# Side-chain changes in a minibinder against a cyanobacterial ACT domain

The target is an ACT domain-containing protein from Cyanophyceae, and the sequence used here may represent just one domain.

Target sequence: MRQLLIQVPRGQGSQVLALAKQHRGANLTQIEAKSPEDAVDLVIAHVPNRQVEGLLDALETLPDLRLL

Starting minibinder, 93 residues: EEITARFTVNGGEAEVTIRIRRIGDAYQLEFDIRYTYDHGDKPRTFEFKARTIFNPDDDDDDDDDEITEDDIRDAMQTIINAIVRYIALEEEE

The predicted pose of the binder on its target:
């Protein structure tokens, strides 16, 4: 299992969670920033090592995504 | 059930309220997080809401299906570390 920390624009965290779940992600966590100055969602996913590349490929379609 | 924790992390003060809810065979943890960081000029307050779901299938057929205090603490620490890392990267700009 590898832990990934993913930053996306506010409102896109649920899409990241869905993609992580499709790639066998476990212990999924969504963190919503509540301040207007922090317009982001953070997602924590634990993904099997062999699924990491596939998930990262799927995430490339999302604009403004950062891996932290 | 509702738990409140306060602690210092990375030079800032964290206040976390944790709500625990069982949904079928899983537990949903909801976190309300306030983090105040003072980097010289004035304190900045960050607010987050987090949700984690523990699923018993994560341990296959585990006889100990109940969520523990260690599980809650581990989830909280993971969330706080993620937030602190986000803030640190924002401060580097």
């Amino acid at each position: 299992m590898r832990q990934l920390l993913i930053q996306v624009p506010r409102g896109q965290g649920s899409q990241v969670l869905a993609l992580a779940k499709q790639h066998r992600g476990a212990n999924l966590t969504q963190i919503e920033a509540k301040s207007p100055e922090d317009a982001v969602d953070l997602v924590i996913a634990h993904v099997p090592n062999r699924q990491v590349e596939g998930l990262l490929d799927a995430l490339e379609t999302l604009p403004d995504l950062r891996l932290l | 059930e509702e738990i409140t924790a306060r602690f210092t992390v990375n030079g800032g003060e964290a206040e976390v309220t944790i709500r625990i809810r069982r949904i079928g065979d899983a537990y949903q943890l909801e976190f309300d997080i306030r983090y105040t960081y003072d980097h010289g000029d004035k304190p900045r307050t960050f607010e987050f809401k987090a949700r984690t779901i523990f699923n018993p299938d994560d341990d296959d057929d585990d006889d100990d299906d109940e969520i523990t205090e260690d599980d809650i603490r581990d989830a909280m620490q993971t969330i706080i570390n993620a937030i602190v890392r986000y803030i640190a990267l924002e401060e580097e700009e």

The site covers the edge and one face of the target's β-sheet. The binder's fourth strand pairs with the edge around target Gln30, Glu32 and Lys34, while its helix lies over target Leu5, Ile31, Leu42 and Ile44. Target Asp38 and Arg66 offer charges at the margins.

All structures and binding effects described here come from computation, not measurement. Each variant is built on the running best, initially the starting design, and compared with it.

## F48D and E93Y

Binder Phe48, on the pairing strand, packs against target Ile31 and Ala33, and the terminal Glu93 forms a salt bridge with target Arg66. Changing both is predicted to weaken binding sharply, and no reliable complex emerges. Putting a carboxylate against nonpolar residues may be costly, as may losing the salt bridge.

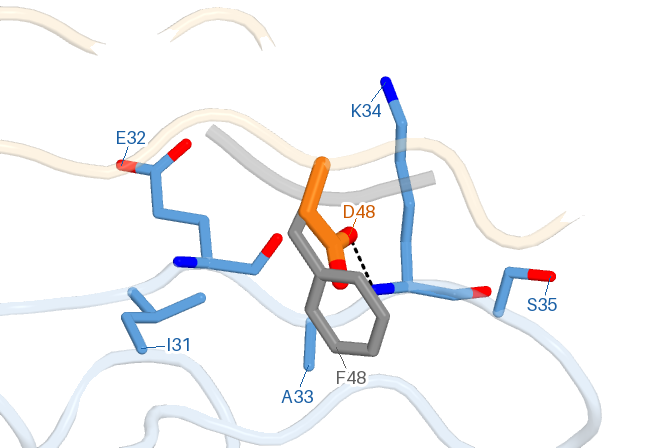
F48D near target Ile31, Ala33 and Lys34, with the old side chain gray, the new one orange and target residues blue. The close-ups each come from a single predicted structure, whose polar contacts are dashed; a bond that most other predictions lack is treated as absent in the text.

## F46P, F48L, K49Y and E90T

On the binder strand, Phe46 touches target Asp38, Phe48 covers target Ile31 and Ala33, and Lys49 lies against target Lys34. The helix's Glu90 grazes target Gln7. This variant badly underperforms in silico. Pro46 leaves Asp38, Leu48 reaches only Ala33, and Tyr49 retains only its backbone bond to target Glu32, suggesting that thinner packing along the strand hurts.

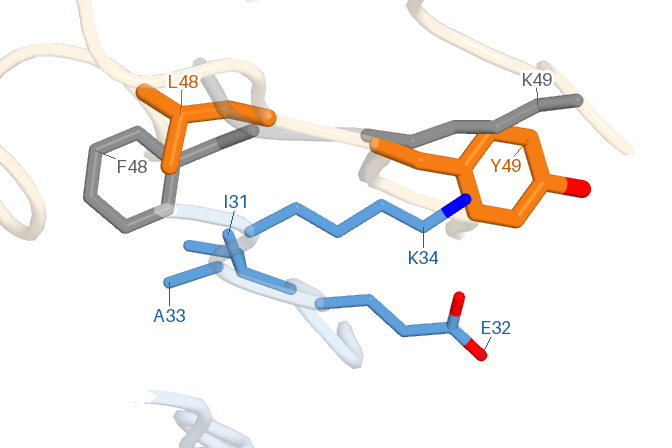
K49Y and F48L beside target Ile31, Glu32, Ala33 and Lys34.

## R51Q and T52V

Binder Arg51 pairs with target Gln30 through the backbone, and Thr52 hydrogen-bonds to target Thr29. Predicted binding is essentially unchanged. Gln51 preserves the pairing, while Val52 packs against Thr29 without a hydrogen bond, so the threonine hydroxyl appears dispensable.

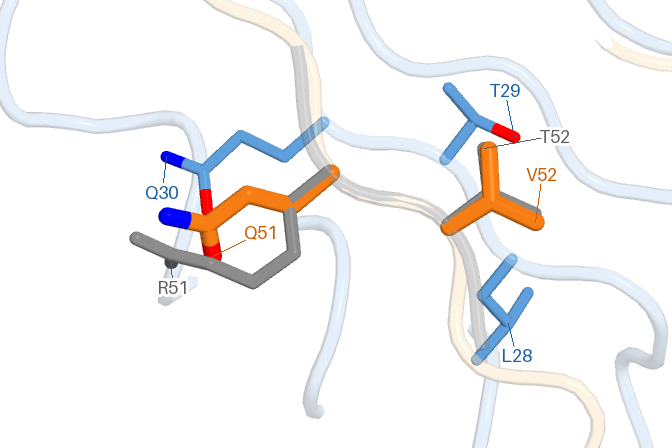
R51Q and T52V near target Leu28, Thr29 and Gln30.

## R51N, T78S, A82Q and Y86G

Besides Arg51, paired with target Gln30, this variant changes the binder helix. Thr78 touches target Ile44, Ala82 sits against target Leu5 and Ile44, and Tyr86 spans target Gln7, Val40 and Leu42 while hydrogen-bonding to Asp38. The calculation strongly disfavors the set and yields no trustworthy pose. Glutamine may crowd the space that alanine fills, while glycine removes the ring and tends to destabilize helices.

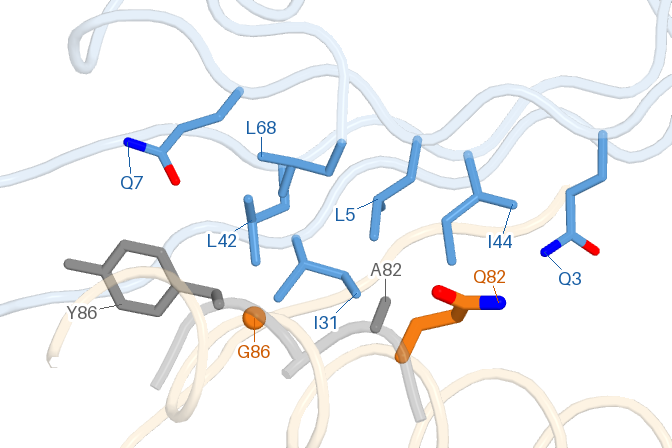
A82Q and Y86G facing target Leu5, Gln7, Leu42 and Ile44.

## K49M, A50E, T78V and E93M

Binder Lys49, Ala50, Thr78 and Glu93 contact target Lys34, Ile31, Ile44 and Arg66, respectively. Together the changes are predicted to be very damaging. Glu50 presses against target Thr29 and Ile31, the neighboring backbone bond to target Gln30 disappears, and the Arg66 salt bridge is gone. A charge lodged in this nonpolar spot could be prying the strands apart.

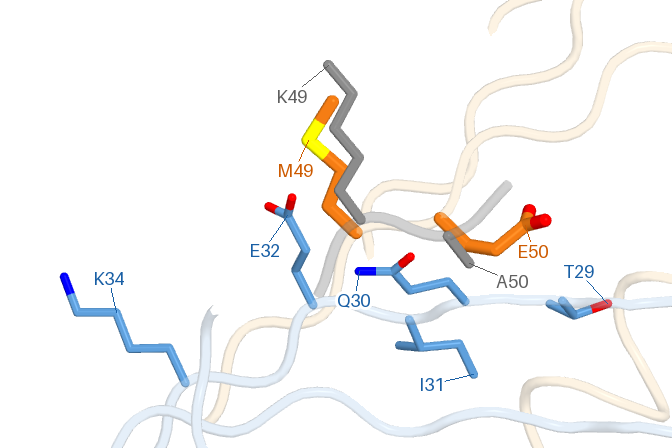
K49M and A50E along target Thr29 to Glu32 and Lys34.

## I83V and R85Q

In the binder helix, Ile83 rests on target Ile31 and Arg85 on target Leu68. These changes are predicted to be tolerated. Both new residues keep those contacts, suggesting that a slightly smaller hydrophobe suffices at 83 and that 85 needs no charge.

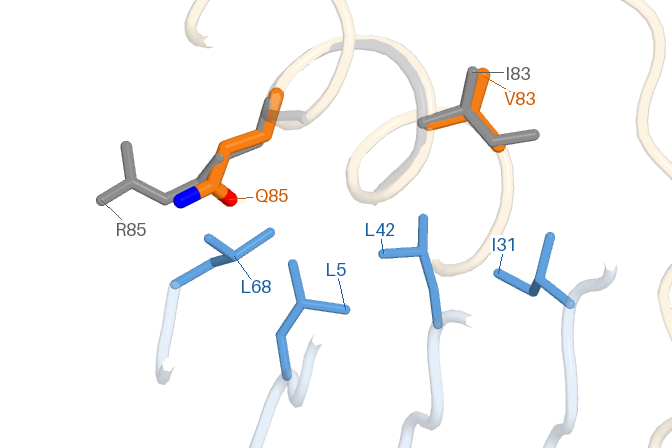
R85Q and I83V with target Leu5, Ile31, Leu42 and Leu68.

## A50E, I53V, D58G and I79W

Binder Ala50 and Ile79 both meet target Ile31, with Ile79 also touching target Thr29. Binder Ile53 brushes target Asn27 and Leu28, and the loop residue Asp58 has no lasting contact. Predicted binding is greatly reduced, leaving the binder's placement uncertain. A charge and a bulky indole probably fit poorly around Ile31, though neither is tested alone.

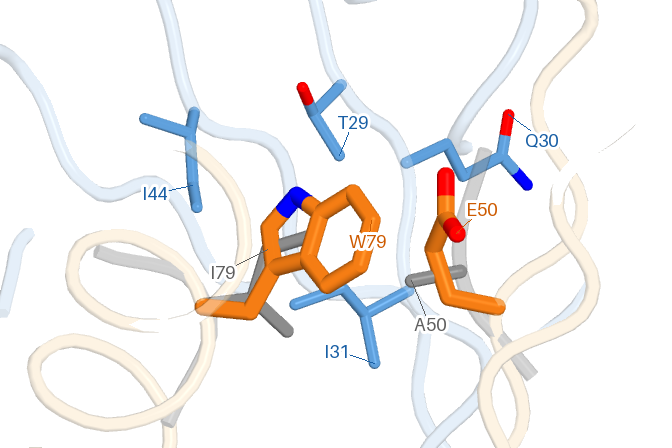
I79W and A50E around target Thr29, Ile31 and Ile44.

## F48S, I53F, D58E and Y86A

This variant replaces binder Phe48, over target Ile31 and Ala33, and Tyr86, which reaches from target Leu42 to Asp38, along with the peripheral Ile53 and Asp58. It underperforms in silico. Ser48 only skims the target, and Ala86 touches just target Leu42. Phe53 gains a backbone bond to target Leu28, apparently too little to offset the missing rings.

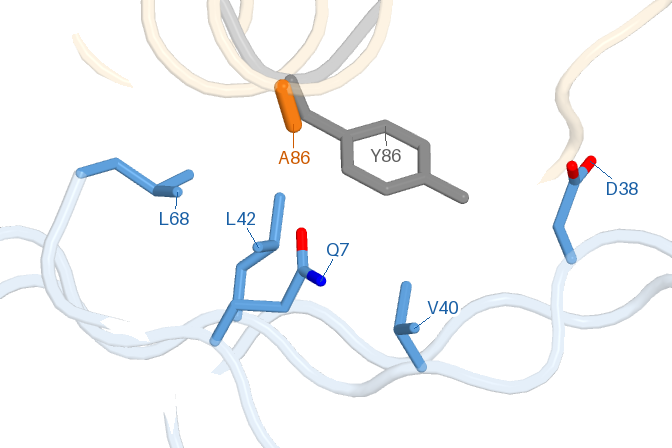
Y86A opposite target Gln7, Asp38, Val40 and Leu42.

## I83V and L89N

Binder Ile83 contacts target Ile31, and Leu89, late in the helix, contacts target Leu68. The calculation shows no clear preference. Val83 now scarcely reaches Ile31, but Asn89 still lies against Leu68, so position 89 seems to accept a polar residue.

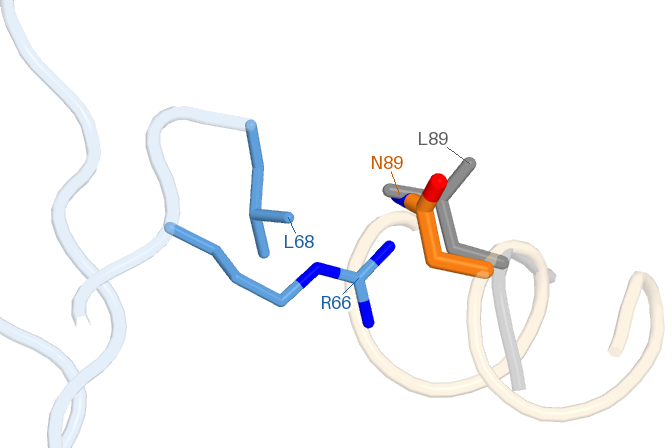
L89N near target Arg66 and Leu68.

## F48E and D58L

Binder Phe48 covers target Ile31 and Ala33, whereas Asp58 makes no steady contact. The pair is predicted to weaken binding substantially. Glu48 hydrogen-bonds to the backbone of target Ala33 and Lys34, but binder Ile83 loses touch with Ile31. The new bonds probably cannot repay the cost of burying a carboxylate.

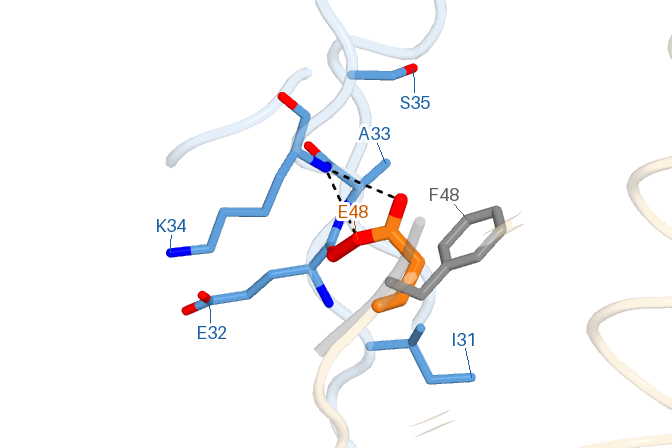
F48E against target Ile31 through Ser35.

## R85Q and Y86I

Binder Arg85 lies on target Leu68, and Tyr86 links target Gln7, Asp38, Val40 and Leu42. Predicted binding is reduced. Ile86 packs against target Leu42 and Leu68 but no longer reaches Asp38. Since R85Q appeared earlier in a tolerated variant, the shorter side chain at 86 is the likelier cause.

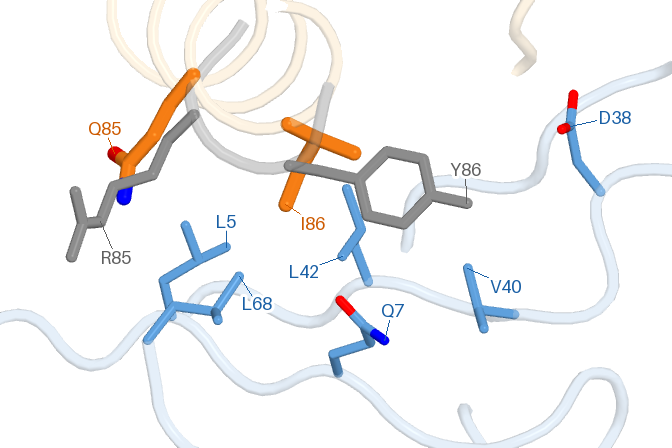
Y86I and R85Q with target Asp38, Val40, Leu42 and Leu68.

## T52Q and Y86R

Binder Thr52 hydrogen-bonds to target Thr29, and Tyr86 to target Asp38. This variant performs about as well as the running best in silico. Gln52 keeps the Thr29 bond, while Arg86 lies across target Val40 and Leu42 and forms a salt bridge with Asp38. Length and a polar tip may therefore matter more at 86 than aromaticity.

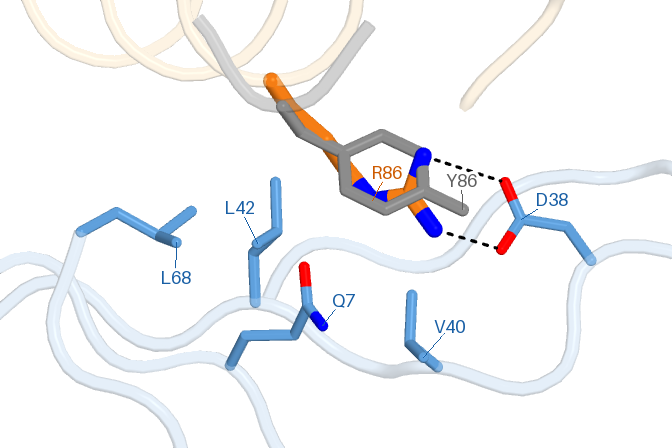
Y86R beside target Asp38, Val40 and Leu42.

## F48V and I83G

Binder Phe48 and Ile83 converge on target Ile31 from strand and helix. Shrinking both is heavily disfavored by the calculation, which finds no dependable binding mode. The changes probably leave a cavity over Ile31, and glycine may loosen the helix.

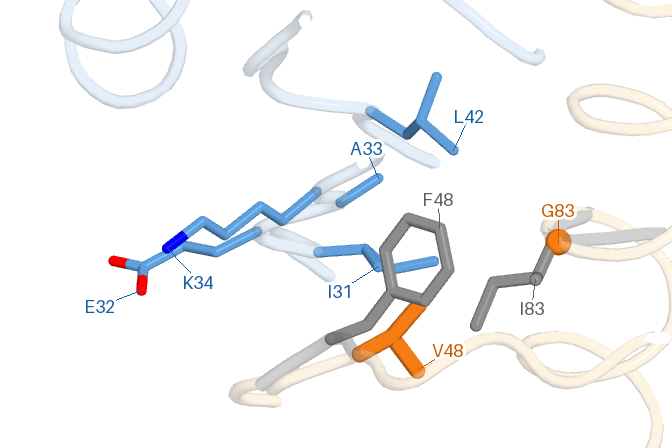
F48V and I83G around target Ile31, Ala33 and Leu42.

## E47V, T78D, L89Q and E90Q

Binder Glu47 pairs with target Lys34. Along the helix, Thr78 touches target Ile44, Leu89 touches target Leu68, and Glu90 grazes target Gln7. The combination is predicted to strengthen binding and becomes the running best, carrying all four changes forward.

Val47 keeps the pairing, and its backbone adds a hydrogen bond to target Ser35. Asp78 hydrogen-bonds to target Gln3, Gln89 contacts target Arg66 as well as Leu68, and binder Arg44 gains a salt bridge with target Asp38. Valine's preference for strands and the new polar contacts could each help, but their contributions cannot be separated.

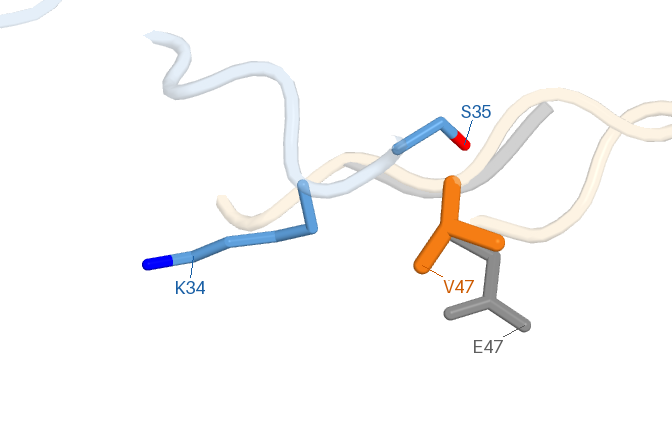
E47V next to target Lys34 and Ser35.

## R44F and Y86F

Binder Arg44 and Tyr86 both engage target Asp38, by salt bridge and hydrogen bond respectively. Two phenylalanines here are predicted to be highly damaging. Phe44 rests on target Pro36, and Phe86 still packs against target Val40 and Leu42, but neither can bond to Asp38. Leaving that carboxylate without these partners is a plausible explanation.

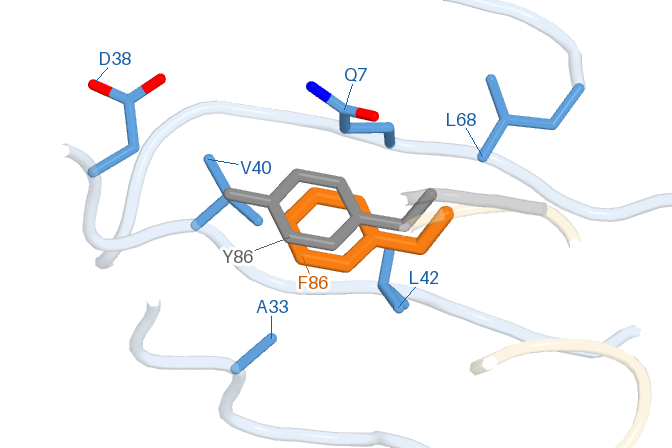
Y86F near target Ala33, Asp38, Val40 and Leu42.

## F46H and N55Q

Binder Phe46 lies against target Asp38, while Asn55 sits in a loop without steady target contact. The variant outperforms the running best in silico, and both changes are kept. His46 packs against Asp38 and hydrogen-bonds to it, although the salt bridge from binder Arg44 is lost. Gln55 still makes no regular contact, so a polar ring beside the carboxylate is the more likely benefit.

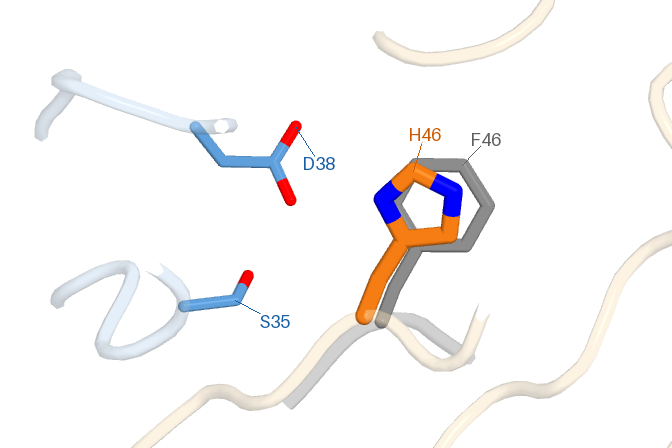
F46H beside target Ser35 and Asp38.

## R51P, I53V, D78W and E93K

Binder Arg51 pairs with target Gln30, Ile53 brushes target Asn27 and Leu28, Asp78 bonds to target Gln3, and Glu93 bridges to target Arg66. Predicted binding falls steeply. Proline has no amide hydrogen, and the Gln30 pairing disappears. Trp78 trades the Gln3 bond for packing on target Asn27, Ile44 and His46, while Lys93 loses Arg66, as expected of like charges. Any of these could contribute.

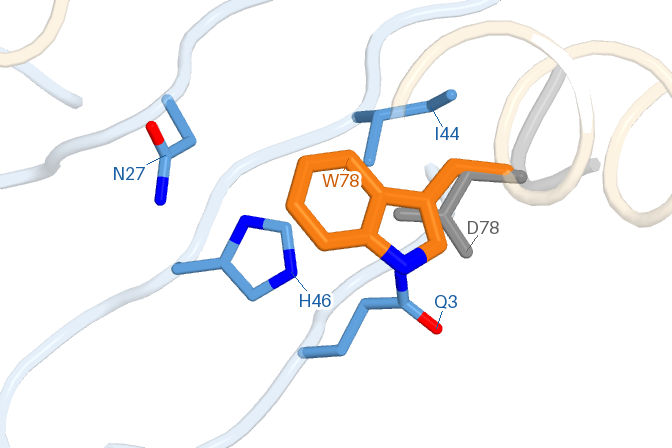
D78W among target Gln3, Asn27, Ile44 and His46.

## R51L and E93D

Binder Arg51 makes backbone contact with target Gln30, and Glu93 pairs with the charge of target Arg66. These changes are predicted to be advantageous and are carried forward. Leu51 and Asp93 preserve both interactions. Binder Ile53 gains a backbone bond to target Leu28, while Val47 loses one to target Ser35, so the contacts do not clearly explain the gain.

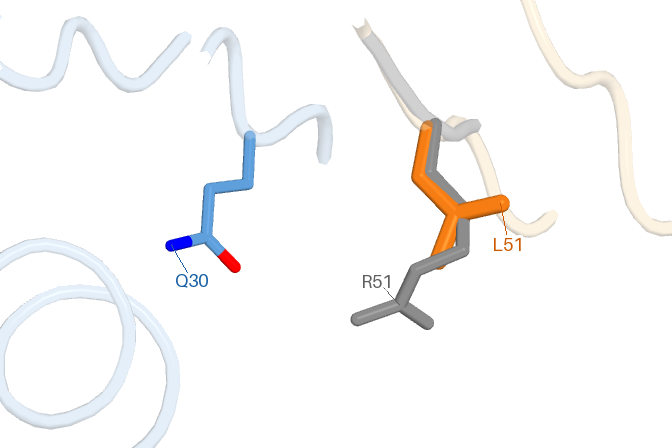
R51L opposite target Gln30.

## What the predictions favor against this target

The best design overall carries F46H, E47V, R51L, N55Q, T78D, L89Q, E90Q and E93D. It far outperforms the starting design in silico, with a confidently modelled interface.

Final sequence: EEITARFTVNGGEAEVTIRIRRIGDAYQLEFDIRYTYDHGDKPRTHVFKALTIFQPDDDDDDDDDEITEDDIRDAMQDIINAIVRYIAQQEED

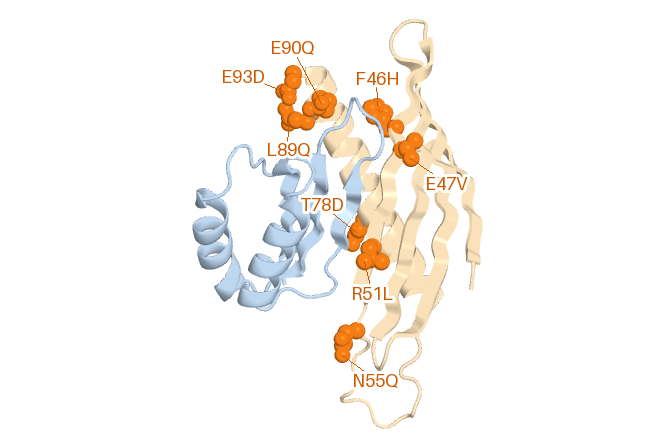
The final complex, with the target pale blue, the binder pale orange and side chains that differ from the start as orange spheres.

The predictions favor a binder strand paired with the target's edge from Leu28 to Lys34, and a nonpolar cluster over target Ile31, Ala33, Leu5 and Ile44. In the binder, that means phenylalanine at 48, alanine at 50 and 82, isoleucine at 79, and isoleucine or valine at 83.

Around this cluster, they favor polar partners. Target Asp38 suits histidine at binder 46 and a long hydrogen-bond donor, tyrosine or arginine, at 86. Aspartate at binder 78 meets target Gln3, and an acid at 93 meets target Arg66. Binder positions 51, 52, 85 and 89 accept more variety.

The calculations argue against acids at binder 48 or 50, smaller residues at 48, added bulk at 79 or 82, proline in the pairing strand, glycine in the helix, and removing the donors to target Asp38. Because every variant combines changes, these preferences for individual positions remain inferences.